# Substitutions in a minibinder against Novosphingobium IalB

The target is the invasion protein IalB from Novosphingobium.

Target sequence: MRKLLLLAILALSGTAMARDSLGVFGKWGAFRDPGVPRCYAIAMAEKMPAREQAFQPYFTVGYWPSRGIRGAVHVRLARRLAAGSKVIVSFPEANFALQTGQADAWPVDQTANAGIVAQMRSARSMVVIAKGADGRSFRDRYMLEGAASAMDAAALGCGR

Starting minibinder sequence: DEVELTLPLDPNQPYFTFDVKGKSGKEYVIKIFMVLKRDKDGRKFAFLVYDIYDKDNLDKVLERGVLIVYVPDDQKELKIKIKLQ

Modelled complex:
Amino acid sequence: MRKLLLLAILALSGTAMARDSLGVFGKWGAFRDPGVPRCYAIAMAEKMPAREQAFQPYFTVGYWPSRGIRGAVHVRLARRLAAGSKVIVSFPEANFALQTGQADAWPVDQTANAGIVAQMRSARSMVVIAKGADGRSFRDRYMLEGAASAMDAAALGCGR
Amino acid sequence: DEVELTLPLDPNQPYFTFDVKGKSGKEYVIKIFMVLKRDKDGRKFAFLVYDIYDKDNLDKVLERGVLIVYVPDDQKELKIKIKLQ
């Protein structure tokens, strides 16, 4: 017998959007949330068998014009991190250490952030390497075809 | 804890809101934005970005996700599974 959790679903649709699409480029999408306001490029990590993931991993590059924030990297990791563990984003020609929360990571400073974005524009892929709370290493891989275009669309969507 | 949602594949209806209840009875709101597109080989896919909120605190996103799902051209609906926390 299958468990089917079908509850009272109120599917509401309309044209008054809380979000706009700025385009989809390869496996990267760009979106604008006008109520914040912010724009962002976002990708899902490459599908692995969906085993032992606590969270759905994704990688974003965000723009908040009212705060003067441009190109801010944020990573959602597939698993809760071991305390004090290191998270690395790895490119073929460079690696960057990230500062961490419970299952989130971001660059340690603006120089690292700019370096990561520069690598995303030139590399074919990147891998986020981390250690889970269970002591086991894990990797979230991202293909970068389309990432530069998505970041450009996000920057233009929230210009200035 | 998972919920299955059905989305119409209509380019004029890209945004969806669902009230759902988890196994513990906790209530969530799931907001989904869908973009329909074709890849370079002409294959149709849905690019989905979703946010999950606690129904009692719509200012706080509990989780975000992204799904890319290929769909046949004649399919009118998409069924997806989303993990609840």

All structures and effects on binding described here are computed predictions, not measurements.

## p.Lys23Gln, p.Phe47Ile and p.Lys83Ser

Together, p.Lys23Gln, p.Phe47Ile and p.Lys83Ser in the binder are predicted to weaken binding greatly. The variant cannot be placed reliably on the target, and the starting design stays. In that design, binder Phe47 lies against target Val24, Trp28, Gly29 and Phe31, binder Lys83 hydrogen-bonds to the backbone of target Gln53, and binder Lys23 has no lasting contact. Losing the broad ring at position 47 is a plausible cause, though it is not tested alone.

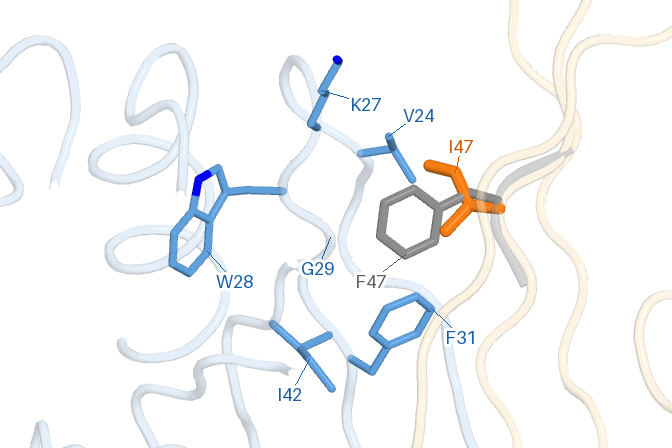
The p.Phe47Ile substitution overlaid on the earlier pose, with the old side chain gray, the new one orange, and target residues including Val24, Trp28 and Phe31 blue. The close-ups each come from a single predicted structure, whose polar contacts are dashed; the text goes by what most predictions agree on, which may be fewer bonds.

## p.Tyr15Thr

When it comes to p.Tyr15Thr, predicted binding gets better. Tyr15, on the binder's second strand, rests against target Met17, whereas threonine makes no persistent contact. Binder Asp51 also comes near the like-charged target Asp33. Neither change explains the gain, but the variant becomes the best design so far.

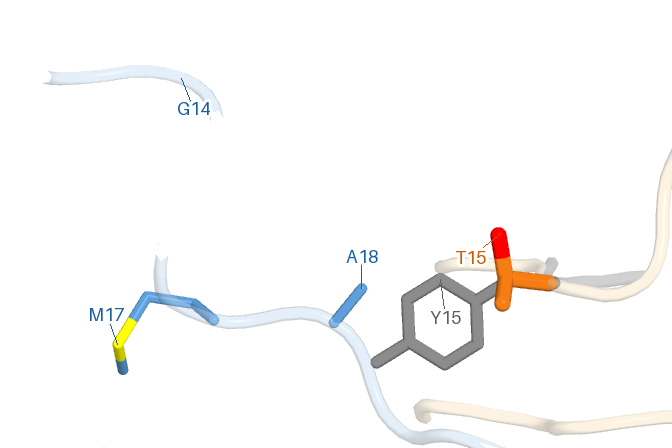
The p.Tyr15Thr substitution with target Gly14, Met17 and Ala18.

## p.Tyr53Phe

With p.Tyr53Phe, the modelled binder appears to bind the target far less tightly. The variant has no dependable binding position, and Tyr53 stays. This fourth-strand tyrosine makes no lasting contact with the target, so the contacts do not explain why removing its hydroxyl costs so much.

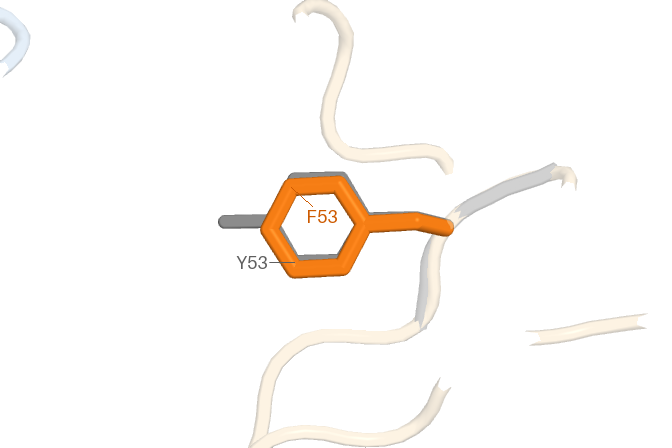
The p.Tyr53Phe substitution overlaid on the earlier pose, with no target residue close enough to draw.

## p.Leu67Lys

Assuming the binder acquires p.Leu67Lys, the complex is expected to be much less stable. Leu67, on the fifth strand, sits against target Gln56, while lysine only grazes target Met44. The binder shifts, and its Lys83 loses the hydrogen bond to the backbone of target Gln53. A flexible, charged side chain may suit this spot less well than a hydrophobic one. Leucine is kept.

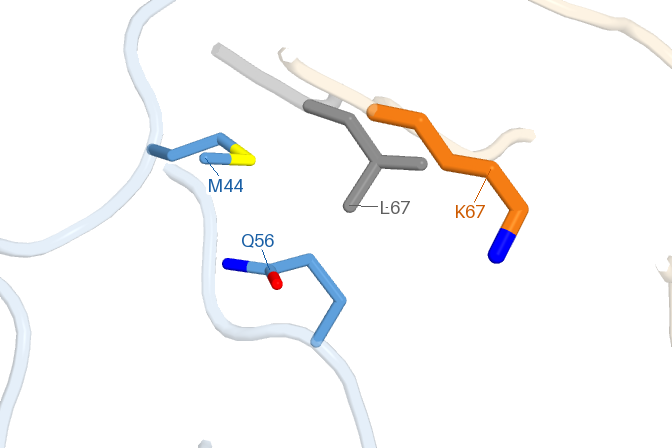
The p.Leu67Lys substitution with target Met44 and Gln56.

## p.Glu63Arg, p.Tyr70Asn and p.Lys83Arg

With p.Glu63Arg, p.Tyr70Asn and p.Lys83Arg, predicted binding weakens sharply. No reliable complex emerges, and none is retained. Binder Glu63 forms a salt bridge with target Arg76, so arginine here could turn attraction into repulsion. The variant also alters binder Tyr70, which brushes target Lys27, and binder Lys83, which bonds to target Gln53, so the charge reversal is only one candidate.

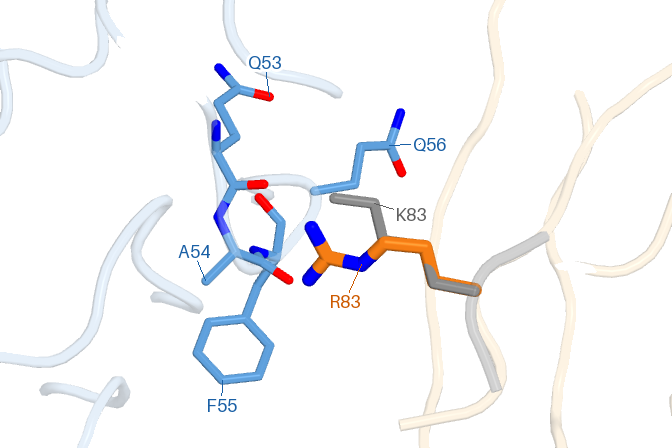
The p.Lys83Arg substitution overlaid on the earlier pose, with target Gln53, Ala54, Phe55 and Gln56.

## p.Val49Leu and p.Leu67Met

The pair p.Val49Leu and p.Leu67Met in the binder leaves predicted binding about as it is. Leu49 keeps valine's contacts with target Arg19 and Phe31 and, being longer, reaches target Tyr40. Met67 gives up leucine's packing against target Gln56 for a light touch on Met44. A gain and a loss may cancel, and the best design so far is unchanged.

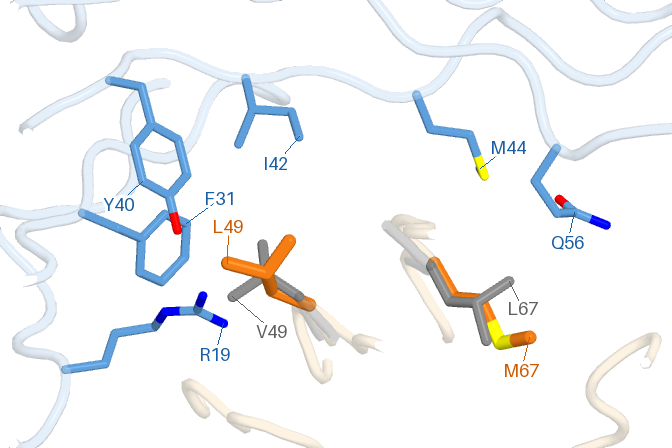
The p.Val49Leu and p.Leu67Met substitutions with target residues including Arg19, Phe31, Tyr40, Met44 and Gln56.

## p.Phe33Trp, p.Lys37Ala and p.Val49Glu

As for p.Phe33Trp, p.Lys37Ala and p.Val49Glu, computed binding stays roughly where it was. Binder Phe33 covers target Arg19, Asp20, Ser21 and Phe31, whereas tryptophan engages only Arg19, adding a hydrogen bond to its backbone. Ala37 still meets target Val24 but cannot donate lysine's hydrogen bond. Glu49 stays against target Phe31, forms a salt bridge with Arg19 and hydrogen-bonds to Tyr40. The new polar contacts may just offset the losses, and the variant is not kept.

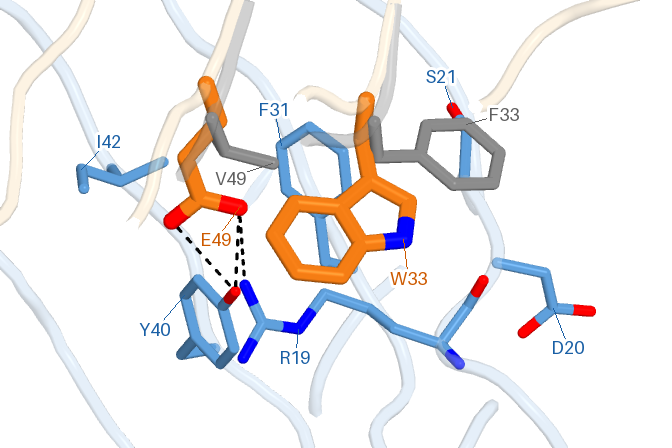
The p.Val49Glu and p.Phe33Trp substitutions with target residues including Arg19, Phe31 and Tyr40.

## p.Arg64Phe and p.Ile68Gln

With p.Arg64Phe and p.Ile68Gln, the binder is predicted to bind more tightly. Binder Arg64 touches target Tyr58 but holds its positive charge near target Arg38. Phenylalanine removes that charge and settles against target Tyr40, Ile42 and Tyr58, a largely hydrophobic patch suited to an aromatic ring. Gln68 trades isoleucine's packing against target Lys27 for faint contact with Gly26, Lys27 and Met44. Position 64 looks the likelier source of the gain, though this variant does not separate the two. Both enter the best design so far.

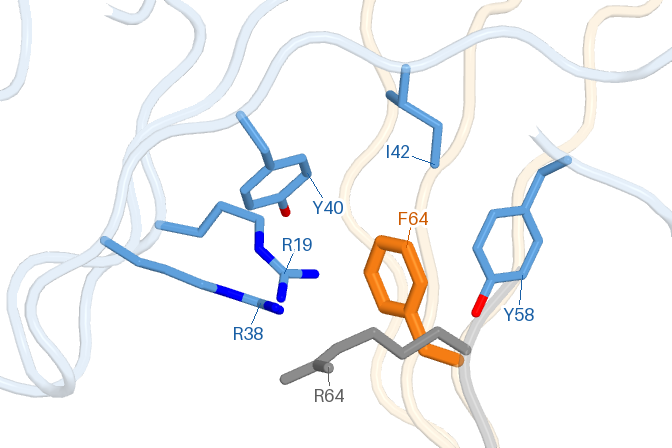
The p.Arg64Phe substitution with target Arg19, Arg38, Tyr40, Ile42 and Tyr58.

## p.Phe33Arg, p.Glu63Ala and p.Leu67Val

If the binder acquires p.Phe33Arg, p.Glu63Ala and p.Leu67Val, the complex is expected to be less stable. Arg33 forms a salt bridge with target Asp33 and hydrogen bonds to Tyr40 and the Arg32 backbone, but loses the ring's contacts with Arg19, Ser21 and Phe31. Ala63 cannot pair with target Arg76, while Val67, like leucine in this design, only skims target Met44. The binder shifts, and its Val49 and Asp51 both lose hold of target Arg19. The new bonds apparently fail to make up for all this, and the variant is dropped.

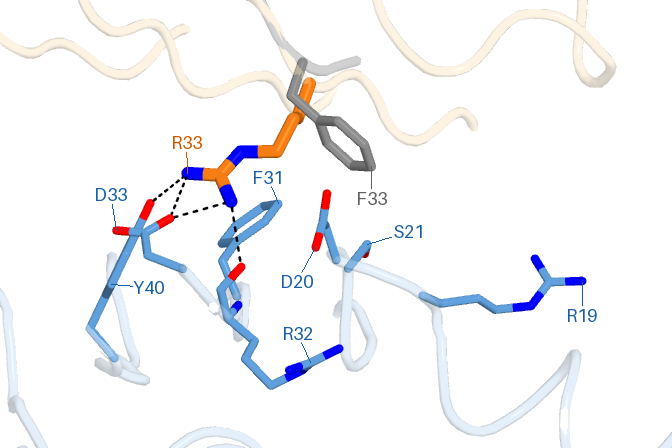
The p.Phe33Arg substitution with target residues including Arg19, Asp20, Arg32, Asp33 and Tyr40.

## p.Val35Phe and p.Phe47Ile

With p.Val35Phe and p.Phe47Ile, modelled binding weakens greatly. The variant has no trustworthy placement and is set aside. Binder Val35 and Phe47 both touch target Val24, and Phe47 extends across Trp28, Gly29, Phe31 and Ile42. Isoleucine may leave that surface poorly covered, or a ring at position 35 may crowd it.

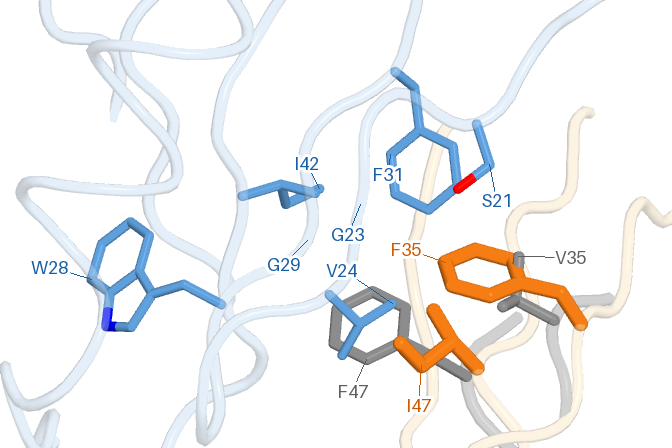
The p.Phe47Ile and p.Val35Phe substitutions overlaid on the earlier pose, with target residues including Val24, Trp28, Phe31 and Ile42.

## p.Tyr53Phe with Phe64 and Gln68 in place

This time, p.Tyr53Phe in the binder leaves predicted binding essentially as it is. Neither side chain keeps contact with the target, although binder Gln68 gains a hydrogen bond to the backbone of target Lys27. The earlier large loss may therefore reflect the surrounding sequence or uncertainty in the prediction. Tyr53 is retained.

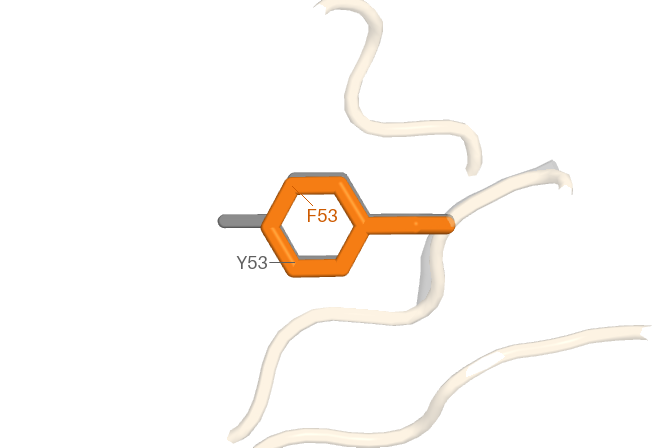
The p.Tyr53Phe substitution, with no target residue near enough to show.

## p.Phe45Pro, p.Phe64Tyr and p.Gln85Lys

When it comes to p.Phe45Pro, p.Phe64Tyr and p.Gln85Lys, predicted binding gets much worse. The variant finds no convincing fit and is discarded. Beforehand, binder Phe45 meets target Val24, Phe64 covers the patch around target Ile42, and Gln85 lies against target Phe55. Proline lacks a backbone amide hydrogen and may disrupt the fourth strand, but the new hydroxyl and the new charge could also contribute.

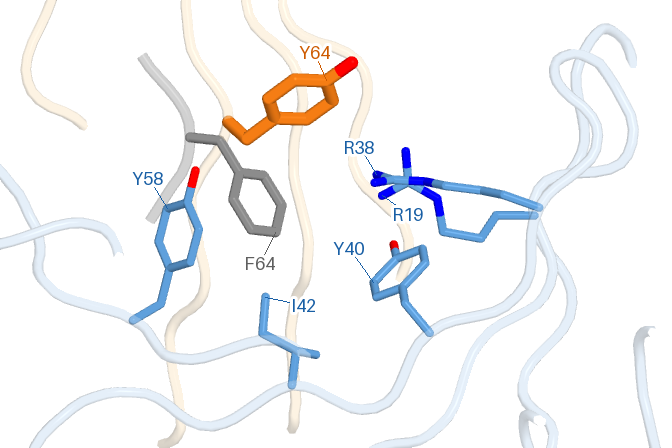
The p.Phe64Tyr substitution with target residues including Tyr40, Ile42 and Tyr58.

## p.Leu62Lys

With p.Leu62Lys, the modelled binder appears to bind about as tightly. Neither leucine nor lysine stays in touch with the target, which probably explains why a charge is tolerated here. The substitution is not carried forward.

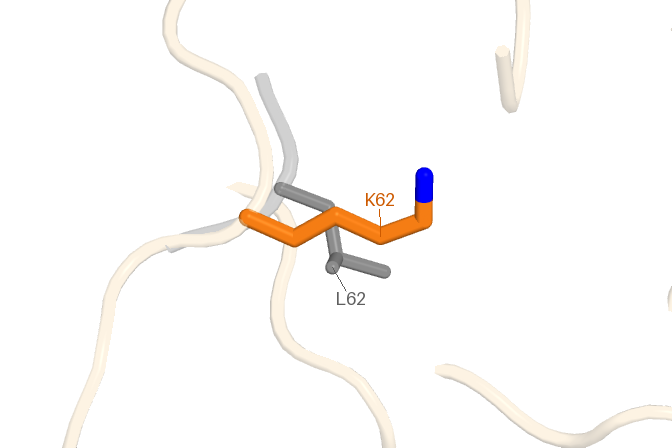
The p.Leu62Lys substitution, with no target residue close enough to draw.

## p.Lys40Ala and p.Leu67Val

Assuming the binder acquires p.Lys40Ala and p.Leu67Val, the complex is predicted to be less stable. Lys40, in a binder loop, lightly touches target Glu145, and alanine loses that contact. Position 67 grazes target Met44 either way, while binder Gln68 gains packing against that residue. Lost charge attraction or valine's shorter reach could be responsible, but such faint contacts cannot settle it. Neither substitution is kept.

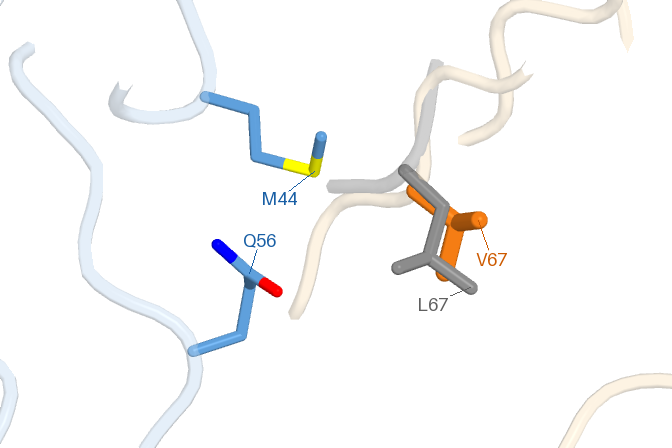
The p.Leu67Val substitution with target Met44 and Gln56.

## p.Phe45Tyr, p.Tyr50Gln and p.Gly65Tyr

With p.Phe45Tyr, p.Tyr50Gln and p.Gly65Tyr, computed binding weakens sharply. Tyr45 keeps the contact with target Val24 and adds a hydrogen bond to the Gly26 backbone. Position 50 still brushes target Arg19, and position 65 moves its slight contact from target Tyr58 to Gln56. The binder shifts, perhaps to accommodate a ring in place of glycine, and its Val66 gains a backbone hydrogen bond to target Gln56. Extra hydrogen bonds are not enough here, and the variant is dropped.

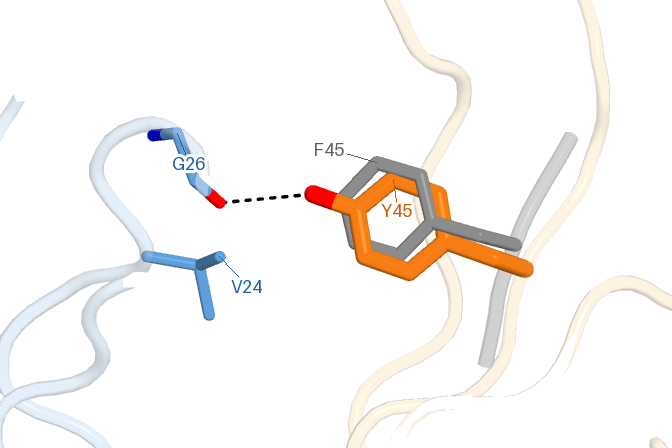
The p.Phe45Tyr substitution with target Val24 and Gly26.

## p.Phe33Leu, p.Phe64Met and p.Gln68Pro

Combining p.Phe33Leu, p.Phe64Met and p.Gln68Pro in the binder greatly weakens predicted binding. No reliable arrangement is found, and the best design so far stands. The variant removes the rings that lie against target Phe31 and Tyr40, respectively, and puts proline in the fifth strand, where glutamine skims target Lys27. Lost aromatic packing and a distorted strand are both plausible causes.

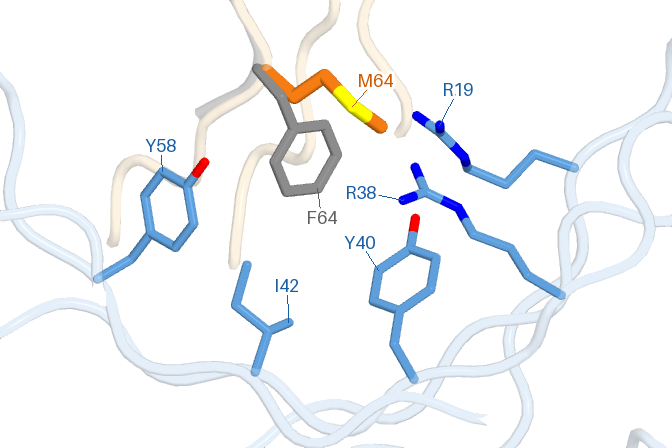
The p.Phe64Met substitution overlaid on the earlier pose, with target residues including Tyr40, Ile42 and Tyr58.

## p.Gln13Lys, p.Gln68Ile and p.Lys83Leu

As for p.Gln13Lys, p.Gln68Ile and p.Lys83Leu, predicted binding gets better. Restoring Ile68 turns faint contacts into packing against target Lys27 and Met44. Leu83 exchanges lysine's hydrogen bond to target Gln53 for hydrophobic contact with Phe55, while position 13 has no lasting contact before or after. Elsewhere, binder Lys40 forms a salt bridge with target Glu145, and binder Tyr70 leans against and hydrogen-bonds to target Lys27. Better nonpolar packing may explain the gain, though no substitution is isolated. All three enter the best design so far.

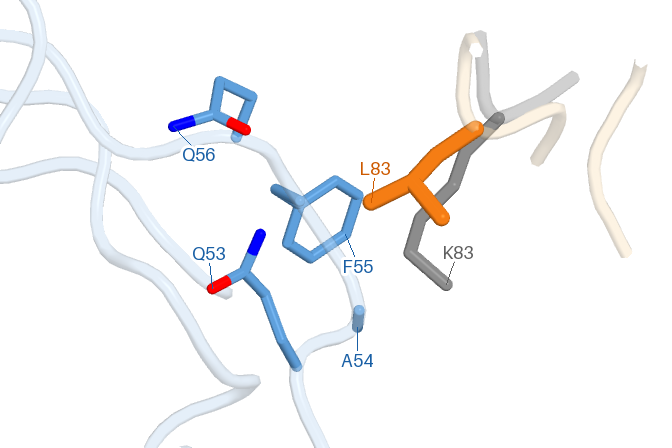
The p.Lys83Leu substitution with target Gln53, Ala54, Phe55 and Gln56.

## p.Phe64Gln

With p.Phe64Gln, the binder is predicted to bind less tightly. Where the ring lies firmly against target Tyr40, Ile42 and Tyr58, glutamine merely brushes Arg19, Arg38, Tyr40 and Tyr58. Binder Val49 also loses contact with target Arg19. This single substitution supports the inference that the patch prefers a hydrophobic ring to a polar chain, and Phe64 stays.

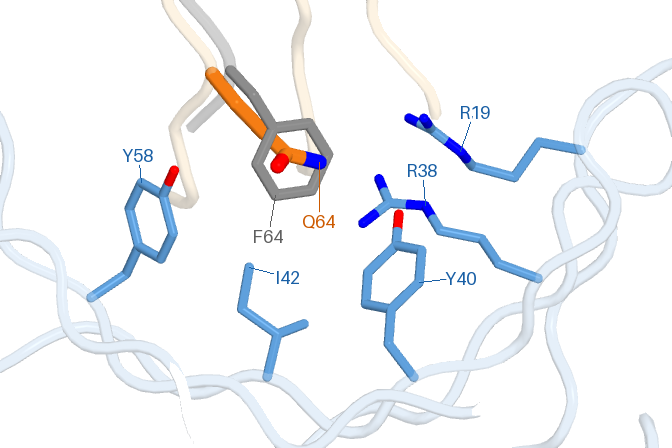
The p.Phe64Gln substitution with target Arg19, Arg38, Tyr40, Ile42 and Tyr58.

## The design with p.Gln13Lys, p.Tyr15Thr, p.Arg64Phe and p.Lys83Leu

The best design overall carries these four substitutions, with position 68 back at isoleucine. It is predicted to bind far better than the starting design, and its interface is modelled with confidence.

Final sequence: DEVELTLPLDPNKPTFTFDVKGKSGKEYVIKIFMVLKRDKDGRKFAFLVYDIYDKDNLDKVLEFGVLIVYVPDDQKELKIKILLQ

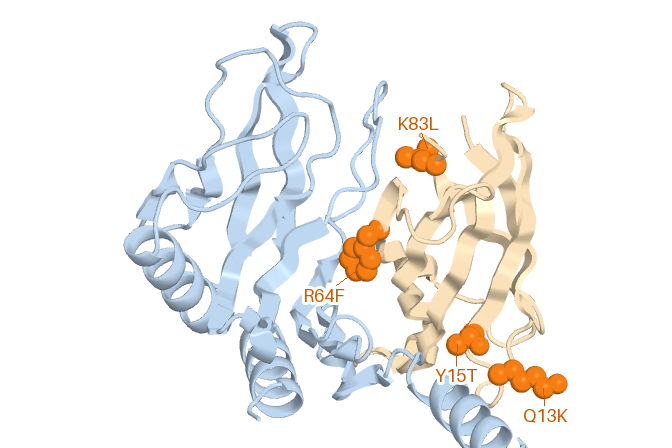
The whole final complex, with the target pale blue, the binder pale orange and the side chains that differ from the start as orange spheres.

## What IalB wants from a binder

The predictions favor a sheet with an aromatic and aliphatic face. The clearest preference is for phenylalanine at binder position 64, against target Tyr40, Ile42 and Tyr58. Binder Phe33, Phe45 and Phe47, with Val35 and Val49, cover the surface around target Val24 and Phe31. Binder Val66 and Ile68 meet target Met44, and Leu83 meets target Phe55. Threonine is favored over tyrosine at position 15, for reasons the contacts do not reveal.

Around this face, the favored design has complementary charges: binder Asp51 with target Arg19, binder Glu63 with target Arg76, and binder Lys40 with target Glu145. Binder Tyr70 adds a hydrogen bond to target Lys27.

The predictions argue directly against glutamine at position 64 and lysine at position 67. Less certainly, since these come only in combinations, they disfavor isoleucine at 47, valine at 67, losing the acid at 63, tyrosine in place of Gly65, and proline in the contacting strands. They also favor preserving the existing packing and salt bridges over gaining hydrogen bonds in a shifted position.